Engineer: The target is UPF0102 protein DCF84_02095 from Bacteroidota.

Target sequence: MKHKLGIIGERWAQLYLRQVGIMPIDQNVRYHGSEIDIIGLEKDCLVFIEVKTRRSHRYGWPESAVDSRKQAHMVQVARFYCDDMQWSSPTRFDVIALSLSGHMLSIYHIRDAFYPNLN

Starting minibinder: MDERYERLLEGLIANGWTPLSPEEAEEYDLPMEILAAFEPGPDDFIFITVLLDKEGRFAALARVEKPDGPKVYYADPDEKSELPKELFEEAEE

The two are predicted to dock like this:
Amino acid sequence: MKHKLGIIGERWAQLYLRQVGIMPIDQNVRYHGSEIDIIGLEKDCLVFIEVKTRRSHRYGWPESAVDSRKQAHMVQVARFYCDDMQWSSPTRFDVIALSLSGHMLSIYHIRDAFYPNLN
Amino acid sequence: MDERYERLLEGLIANGWTPLSPEEAEEYDLPMEILAAFEPGPDDFIFITVLLDKEGRFAALARVEKPDGPKVYYADPDEKSELPKELFEEAEE
């Protein structure tokens, strides 16, 4: 079960995505125990998005790294999703990092956060 | 924190605006127009404070880290704020 902080972060991420021209089309997509938080569409590109949310007591750059195990899990779900949709156009993997501190929300969006080798 | 951002936030509070935490703001059905005013771009670093006045109107103060320096934005969809919108945007030039 996703805790409240993660739910809040994903909702803010979806609002942000719409403003930058990435239409959210699916969320919390699961396959074999792995999950992608948000799937969006930017023109002809399907964007698989990891949302990282933390609470902080000070200003700082949000954690944005996606370790290799998480990358592999996201790729697995993305392949399933693309096969199910018969998707043949470009794809990419993004990170949206959010930090909540008092009355401040920080948002950092990394396009092309990693490049999977799809063998 | 940006000194201009903090000064503007203090001014809004002094004029009756209440800043909300992101949790509190999410509980409201925020107008999408507030976020549109910031024109965020790829790889921008964005800081947002949402505010509520005594009549239940929303405003937002945002700082966006751009390559040519930080820009501070103010958005009020009703444009009935006591502070002029152009005062917030003069620092961008």

Analyst: All structures and binding outcomes here are computed predictions, not experimental measurements.

Engineer: Binder Glu26 forms a salt bridge with target Arg11, while Leu9 has no steady contact. Does Leu9Ile/Glu26Asp strengthen binding?

Analyst: No, predicted binding stays about the same, so the starting design remains the parent. Asp26 keeps the salt bridge and touches target Ile8, and Ile9 reaches target His103. A shorter acid apparently serves equally well.

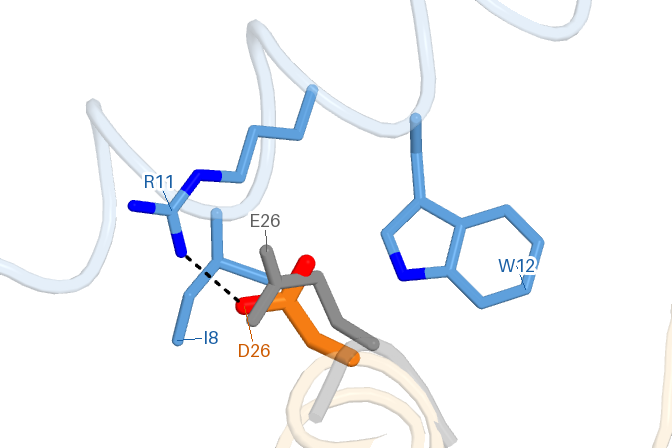
Glu26Asp, with the old side chain in gray, the new in orange, and target Ile8, Arg11 and Trp12 in blue. Each close-up shows one of several predicted models, with close polar atoms joined by dashes; only those that persist from model to model count as bonds in the text.

Engineer: Binder Tyr5 rests on target Met104, and Gly41 grazes target Tyr16. Does binding survive Tyr5Phe/Gly41Arg intact?

Analyst: Yes, and it is predicted to improve, making this mutant the parent. Phe5 stays on Met104, and Arg41 only brushes the target. Nearby, binder Pro42 and Asp43 engage target His109, the latter through a backbone hydrogen bond. A better-seated loop may explain the gain, though neither mutation is tested alone.

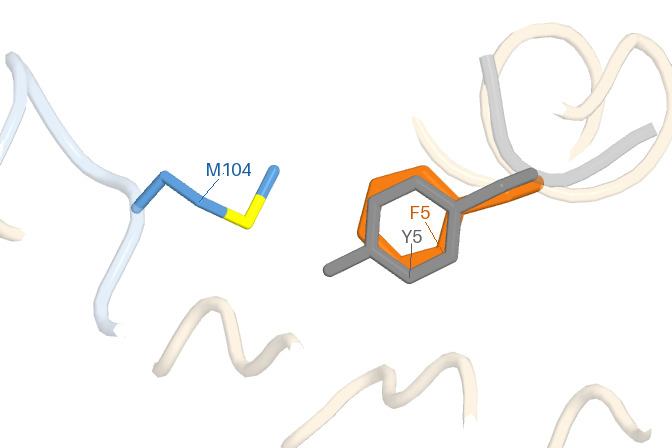
Tyr5Phe beside target Met104.

Engineer: Binder Thr49 hydrogen-bonds to both the backbone and side chain of target His103, which binder Leu20 skims. What is the impact of Leu20Ile/Thr49Ala?

Analyst: Predicted binding strength decreases sharply. Ile20 sits much as leucine does, but Ala49 has no hydroxyl and loses both hydrogen bonds, probably the larger cost.

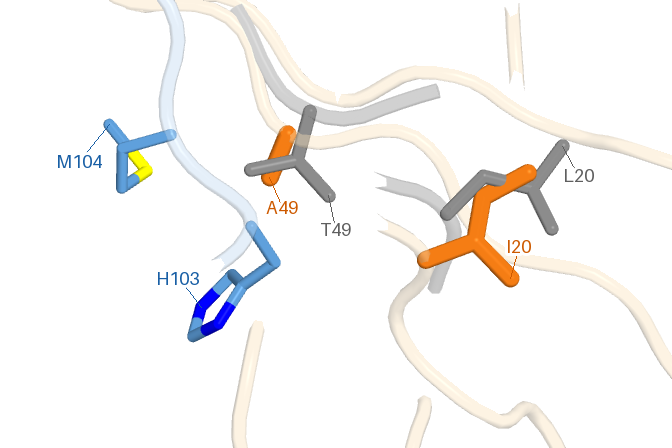
Leu20Ile/Thr49Ala with target His103 and Met104.

Engineer: Binder Glu23 pairs with target Arg55 and touches target Ile8 and Leu100, while Met32 contacts target Arg18 and Gln19. Does Glu23Trp/Met32Leu strengthen binding?

Analyst: No, modelled binding is about the same, and the parent stays. Trp23 spreads over target Lys4, Leu5, Ile8 and Leu100, perhaps offsetting the lost salt bridge and the looser fit of Leu32.

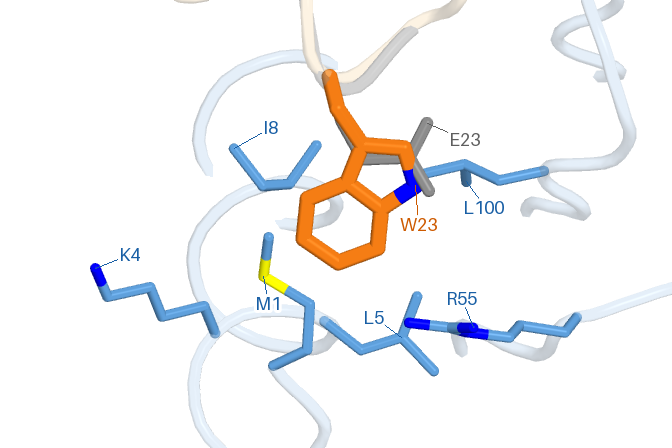
Glu23Trp among target Lys4, Leu5, Ile8, Arg55 and Leu100.

Engineer: Binder Glu27 has no steady partner, while Thr49 holds target His103. Does binding survive Glu27Gln/Thr49Arg intact?

Analyst: No, it weakens in the prediction. Arg49 keeps the bond to the His103 backbone but not to its side chain, and binder Pro22 loses its hydrogen bond to target Trp12. Threonine's compact hydroxyl seems to fit better than either arginine or alanine.

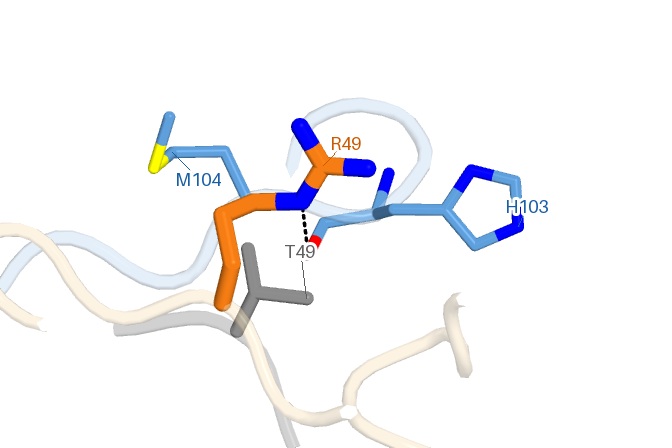
Thr49Arg beside target His103 and Met104.

Engineer: Binder Pro22 nestles against target Leu100, His103, Met104 and Leu105. Binder Ile46 touches target Tyr16 and pairs its backbone with target Ile107. How does Pro22Asp/Ile46Gln affect binding?

Analyst: Computed binding strength falls steeply, and the binder cannot be placed reliably, so there are no new contacts to read. Putting polar groups at two largely nonpolar contacts is a plausible cause.

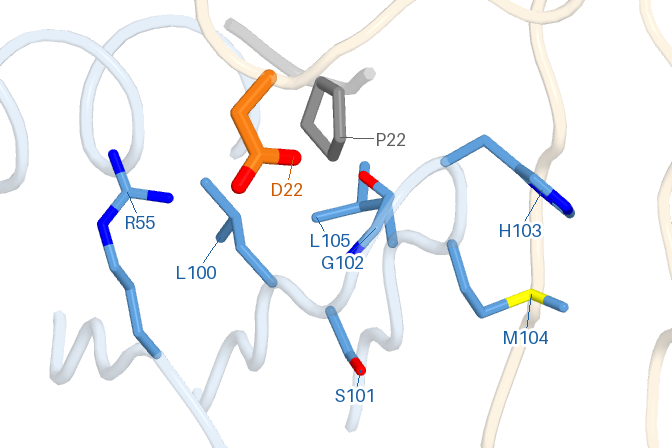
Pro22Asp laid onto the parent's pose, near target Leu100, His103, Met104 and Leu105.

Engineer: Binder Ile48 pairs its backbone with target Leu105, which binder Pro22 also touches. Does Pro22Thr/Ile48His strengthen binding?

Analyst: No, predicted binding gets far weaker, with no dependable arrangement of the complex. Losing proline's rigid ring or disturbing the binder's strand could each be responsible.

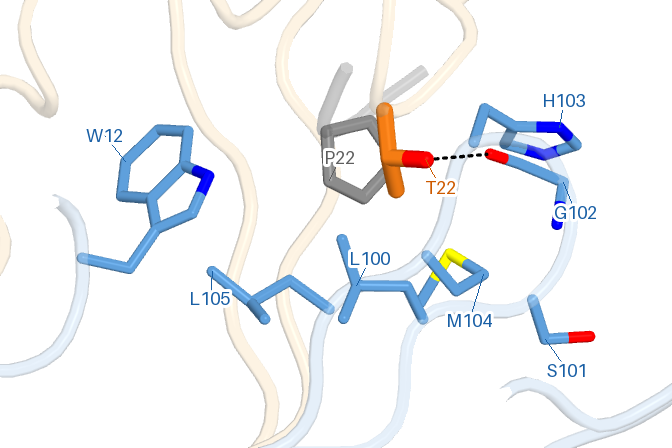
Pro22Thr with target Trp12 and the stretch from Leu100 to Leu105.

Engineer: Does binding survive Pro22Lys/Glu23Lys intact? That replaces the proline against target Leu100 and the acid paired with target Arg55.

Analyst: No, it is expected to weaken greatly, and the binder's position is again uncertain. Two positive charges near Arg55 may be repelled, compounding the loss of the proline.

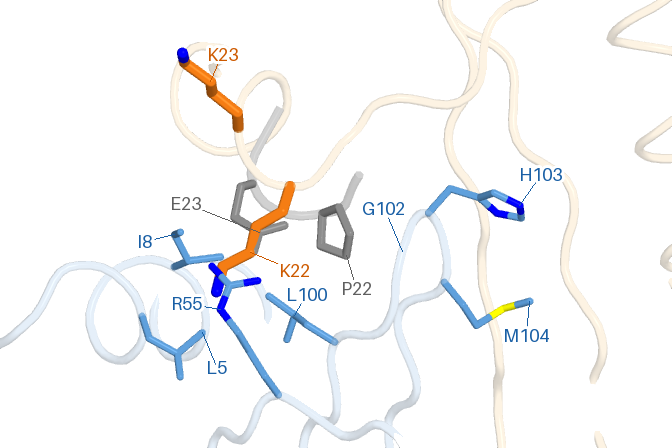
Pro22Lys/Glu23Lys laid onto the parent's pose, near target Ile8, Arg55, Leu100 and His103.

Engineer: Binder Glu26 touches target Ile8 and bridges to target Arg11, while Phe47 lies against target Met104 and Ser106. What does Glu26Ala/Phe47Asn do to binding?

Analyst: Predicted binding strength increases, and this mutant becomes the parent. Asn47 keeps the Met104 contact and hydrogen-bonds to Ser106, while Ala26 bonds to Arg11 through its backbone. An amide may suit the serine hydroxyl better than a phenyl ring does, but the two mutations cannot be separated.

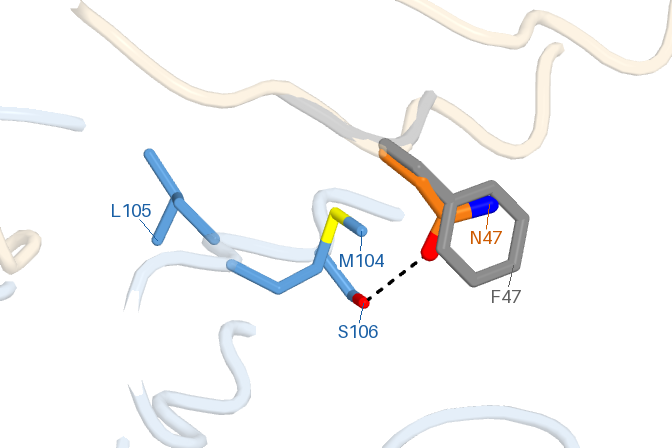
Phe47Asn alongside target Met104, Leu105 and Ser106.

Engineer: Binder Glu23 still meets target Ile8, Arg55 and Leu100, and Ala36 brushes target Gln19. Does Glu23Lys/Ala36Val strengthen binding?

Analyst: No, modelled binding gets weaker. Lys23 retains only Ile8, Val36 adds nothing, and binder Met32 and Leu35 each lose a contact. Since the tryptophan mutant tolerates losing the salt bridge, the likelier problems are reduced packing or a positive charge near Arg55.

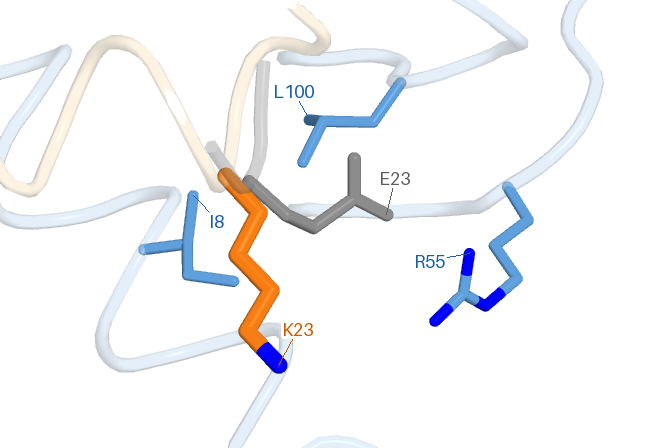
Glu23Lys with target Ile8, Arg55 and Leu100.

Engineer: Binder Met32 bonds through its backbone to target Gln19, and Phe45 leans on target Trp61, Pro62 and Ser106. Does binding survive Met32Ala/Phe45His intact?

Analyst: Yes, it is predicted to stay intact, though with no gain to carry forward. Ala32 keeps the backbone bond. His45 both touches and hydrogen-bonds to Trp61, which may make up for its narrower packing.

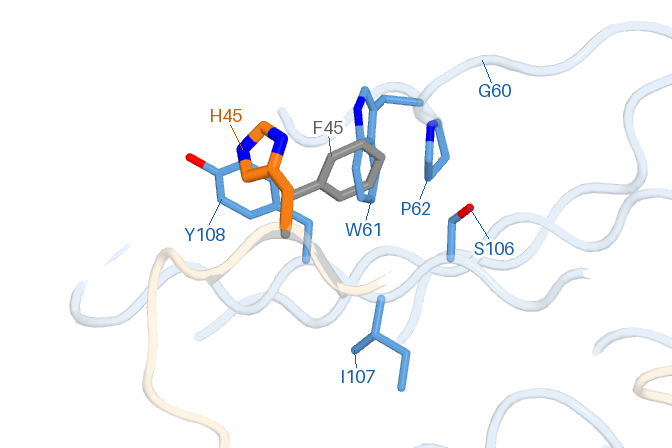
Phe45His near target Trp61, Pro62, Ser106 and Tyr108.

Engineer: Binder Pro40 sits against target Tyr16, Gln19 and Val20, while binder Leu20 grazes target His103. What is the impact of Leu20Val/Pro40Gln?

Analyst: Computed binding strength decreases. The new valine still only grazes His103, but Gln40 hardly reaches the target helix, and binder Leu35 loses Tyr16. Proline probably supplies both a nonpolar surface and a useful loop shape.

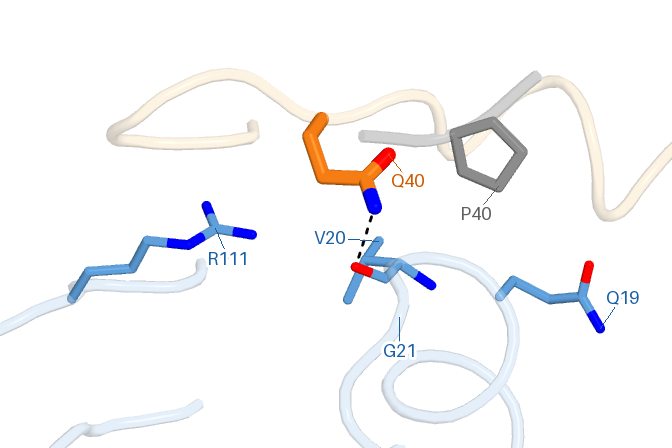
Pro40Gln near target Gln19, Val20 and Arg111, with the parent laid onto the mutant's pose.

Engineer: Binder Pro22 bonds through its backbone to target Trp12 and fills the patch around target Leu100, while Glu27 remains free. Does Pro22Glu/Glu27Ile strengthen binding?

Analyst: No, predicted binding gets much weaker. Glu22 gains a salt bridge to target Arg55 and a backbone bond to target Gly102, but gives up target Trp12, His103, Met104 and Leu105. Ile27 makes no steady contact. New polar bonds apparently cannot replace proline's snug fit.

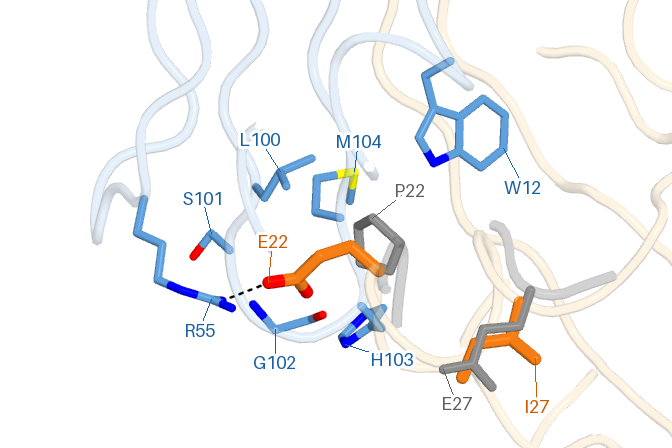
Pro22Glu/Glu27Ile with target Trp12, Arg55, Leu100 and Gly102.

Engineer: Binder Leu35 touches target Leu15, Tyr16 and Gln19, and Asp43 pairs its backbone with target His109. Does binding survive Leu35Ile/Asp43Gly intact?

Analyst: Yes, and it improves in the prediction, so this is the new parent. Ile35 keeps those neighbours and adds target Trp12, while Gly43 preserves the backbone bond. Isoleucine's branching may fit this helix face better, although glycine could also help by relaxing the loop.

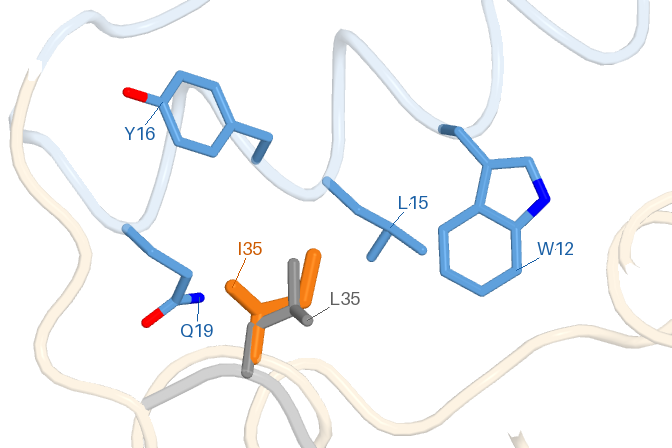
Leu35Ile against target Trp12, Leu15, Tyr16 and Gln19.

Engineer: Binder Met32 now contacts target Leu15, Arg18 and Gln19, and Ile46 rests on target Tyr16. How does Met32Leu/Ile46Tyr affect binding?

Analyst: Modelled binding strength decreases. Tyr46 keeps its backbone bond to target Ile107, but both it and binder Ile35 lose Tyr16, and Leu32 retains only Leu15. Because Met32Leu is tolerated in an earlier mutant, the bulky tyrosine is the likelier cause.

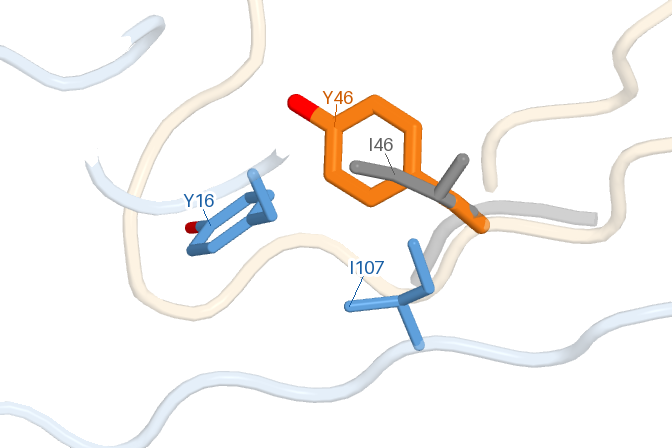
Ile46Tyr with target Tyr16 and Ile107.

Engineer: In this parent, binder Phe45 touches target Trp61, Ser106 and Tyr108, and Met32 lies along the target helix. Does Met32Ala/Phe45His strengthen binding here?

Analyst: No, predicted binding stays about the same, and the parent is kept. His45 holds Trp61 and Tyr108, while Ala32 only skims target Leu15 and Gln19. The long methionine seems dispensable, and either ring appears adequate at position 45.

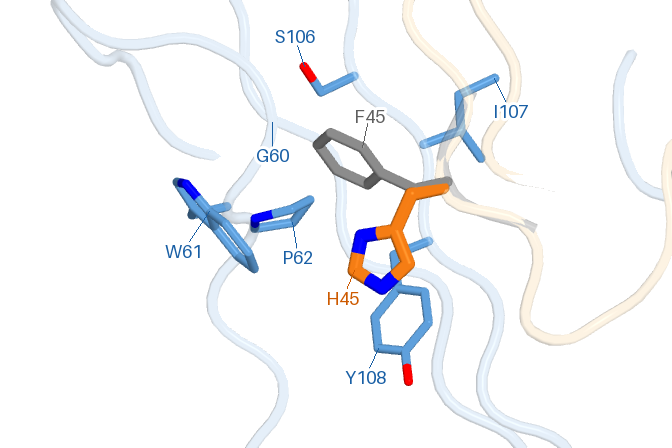
Phe45His beside target Trp61, Ser106 and Tyr108.

Engineer: Which design is best overall?

Analyst: The one carrying Tyr5Phe/Glu26Ala/Leu35Ile/Gly41Arg/Asp43Gly/Phe47Asn. It is predicted to bind far better than the start, with a confidently modelled interface.

Final sequence: MDERFERLLEGLIANGWTPLSPEEAAEYDLPMEIIAAFEPRPGDFINITVLLDKEGRFAALARVEKPDGPKVYYADPDEKSELPKELFEEAEE

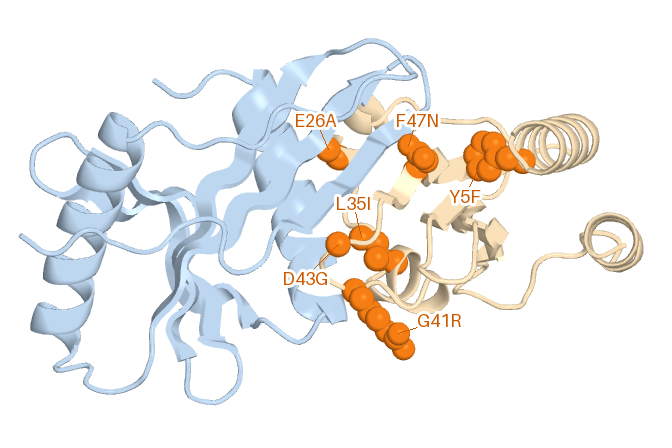
The final complex, with the target pale blue, the binder pale orange and the side chains that differ from the start as orange spheres.

Engineer: What does this target want from a binder?

Analyst: The predictions favor backbone pairing from binder positions 43, 46 and 48 to target His109, Ile107 and Leu105. Along that stretch, they favor a ring at 45 against target Trp61, isoleucine at 46 against target Tyr16, and threonine at 49 bonding to target His103. Asparagine at 47 appears to suit target Ser106.

They also favor compact nonpolar side chains: binder Pro22 on the patch around target Leu100, and binder Ile35 and Pro40 on the helix bearing target Trp12 and Tyr16. Binder position 23 accepts glutamate or tryptophan, 26 needs no acid, and 32 can be small.

The changes to avoid in the binder are replacing either of those prolines or Thr49, placing lysine at 23, and putting glutamine or tyrosine at 46. Since every mutant carries two mutations, these single-position preferences remain inferences.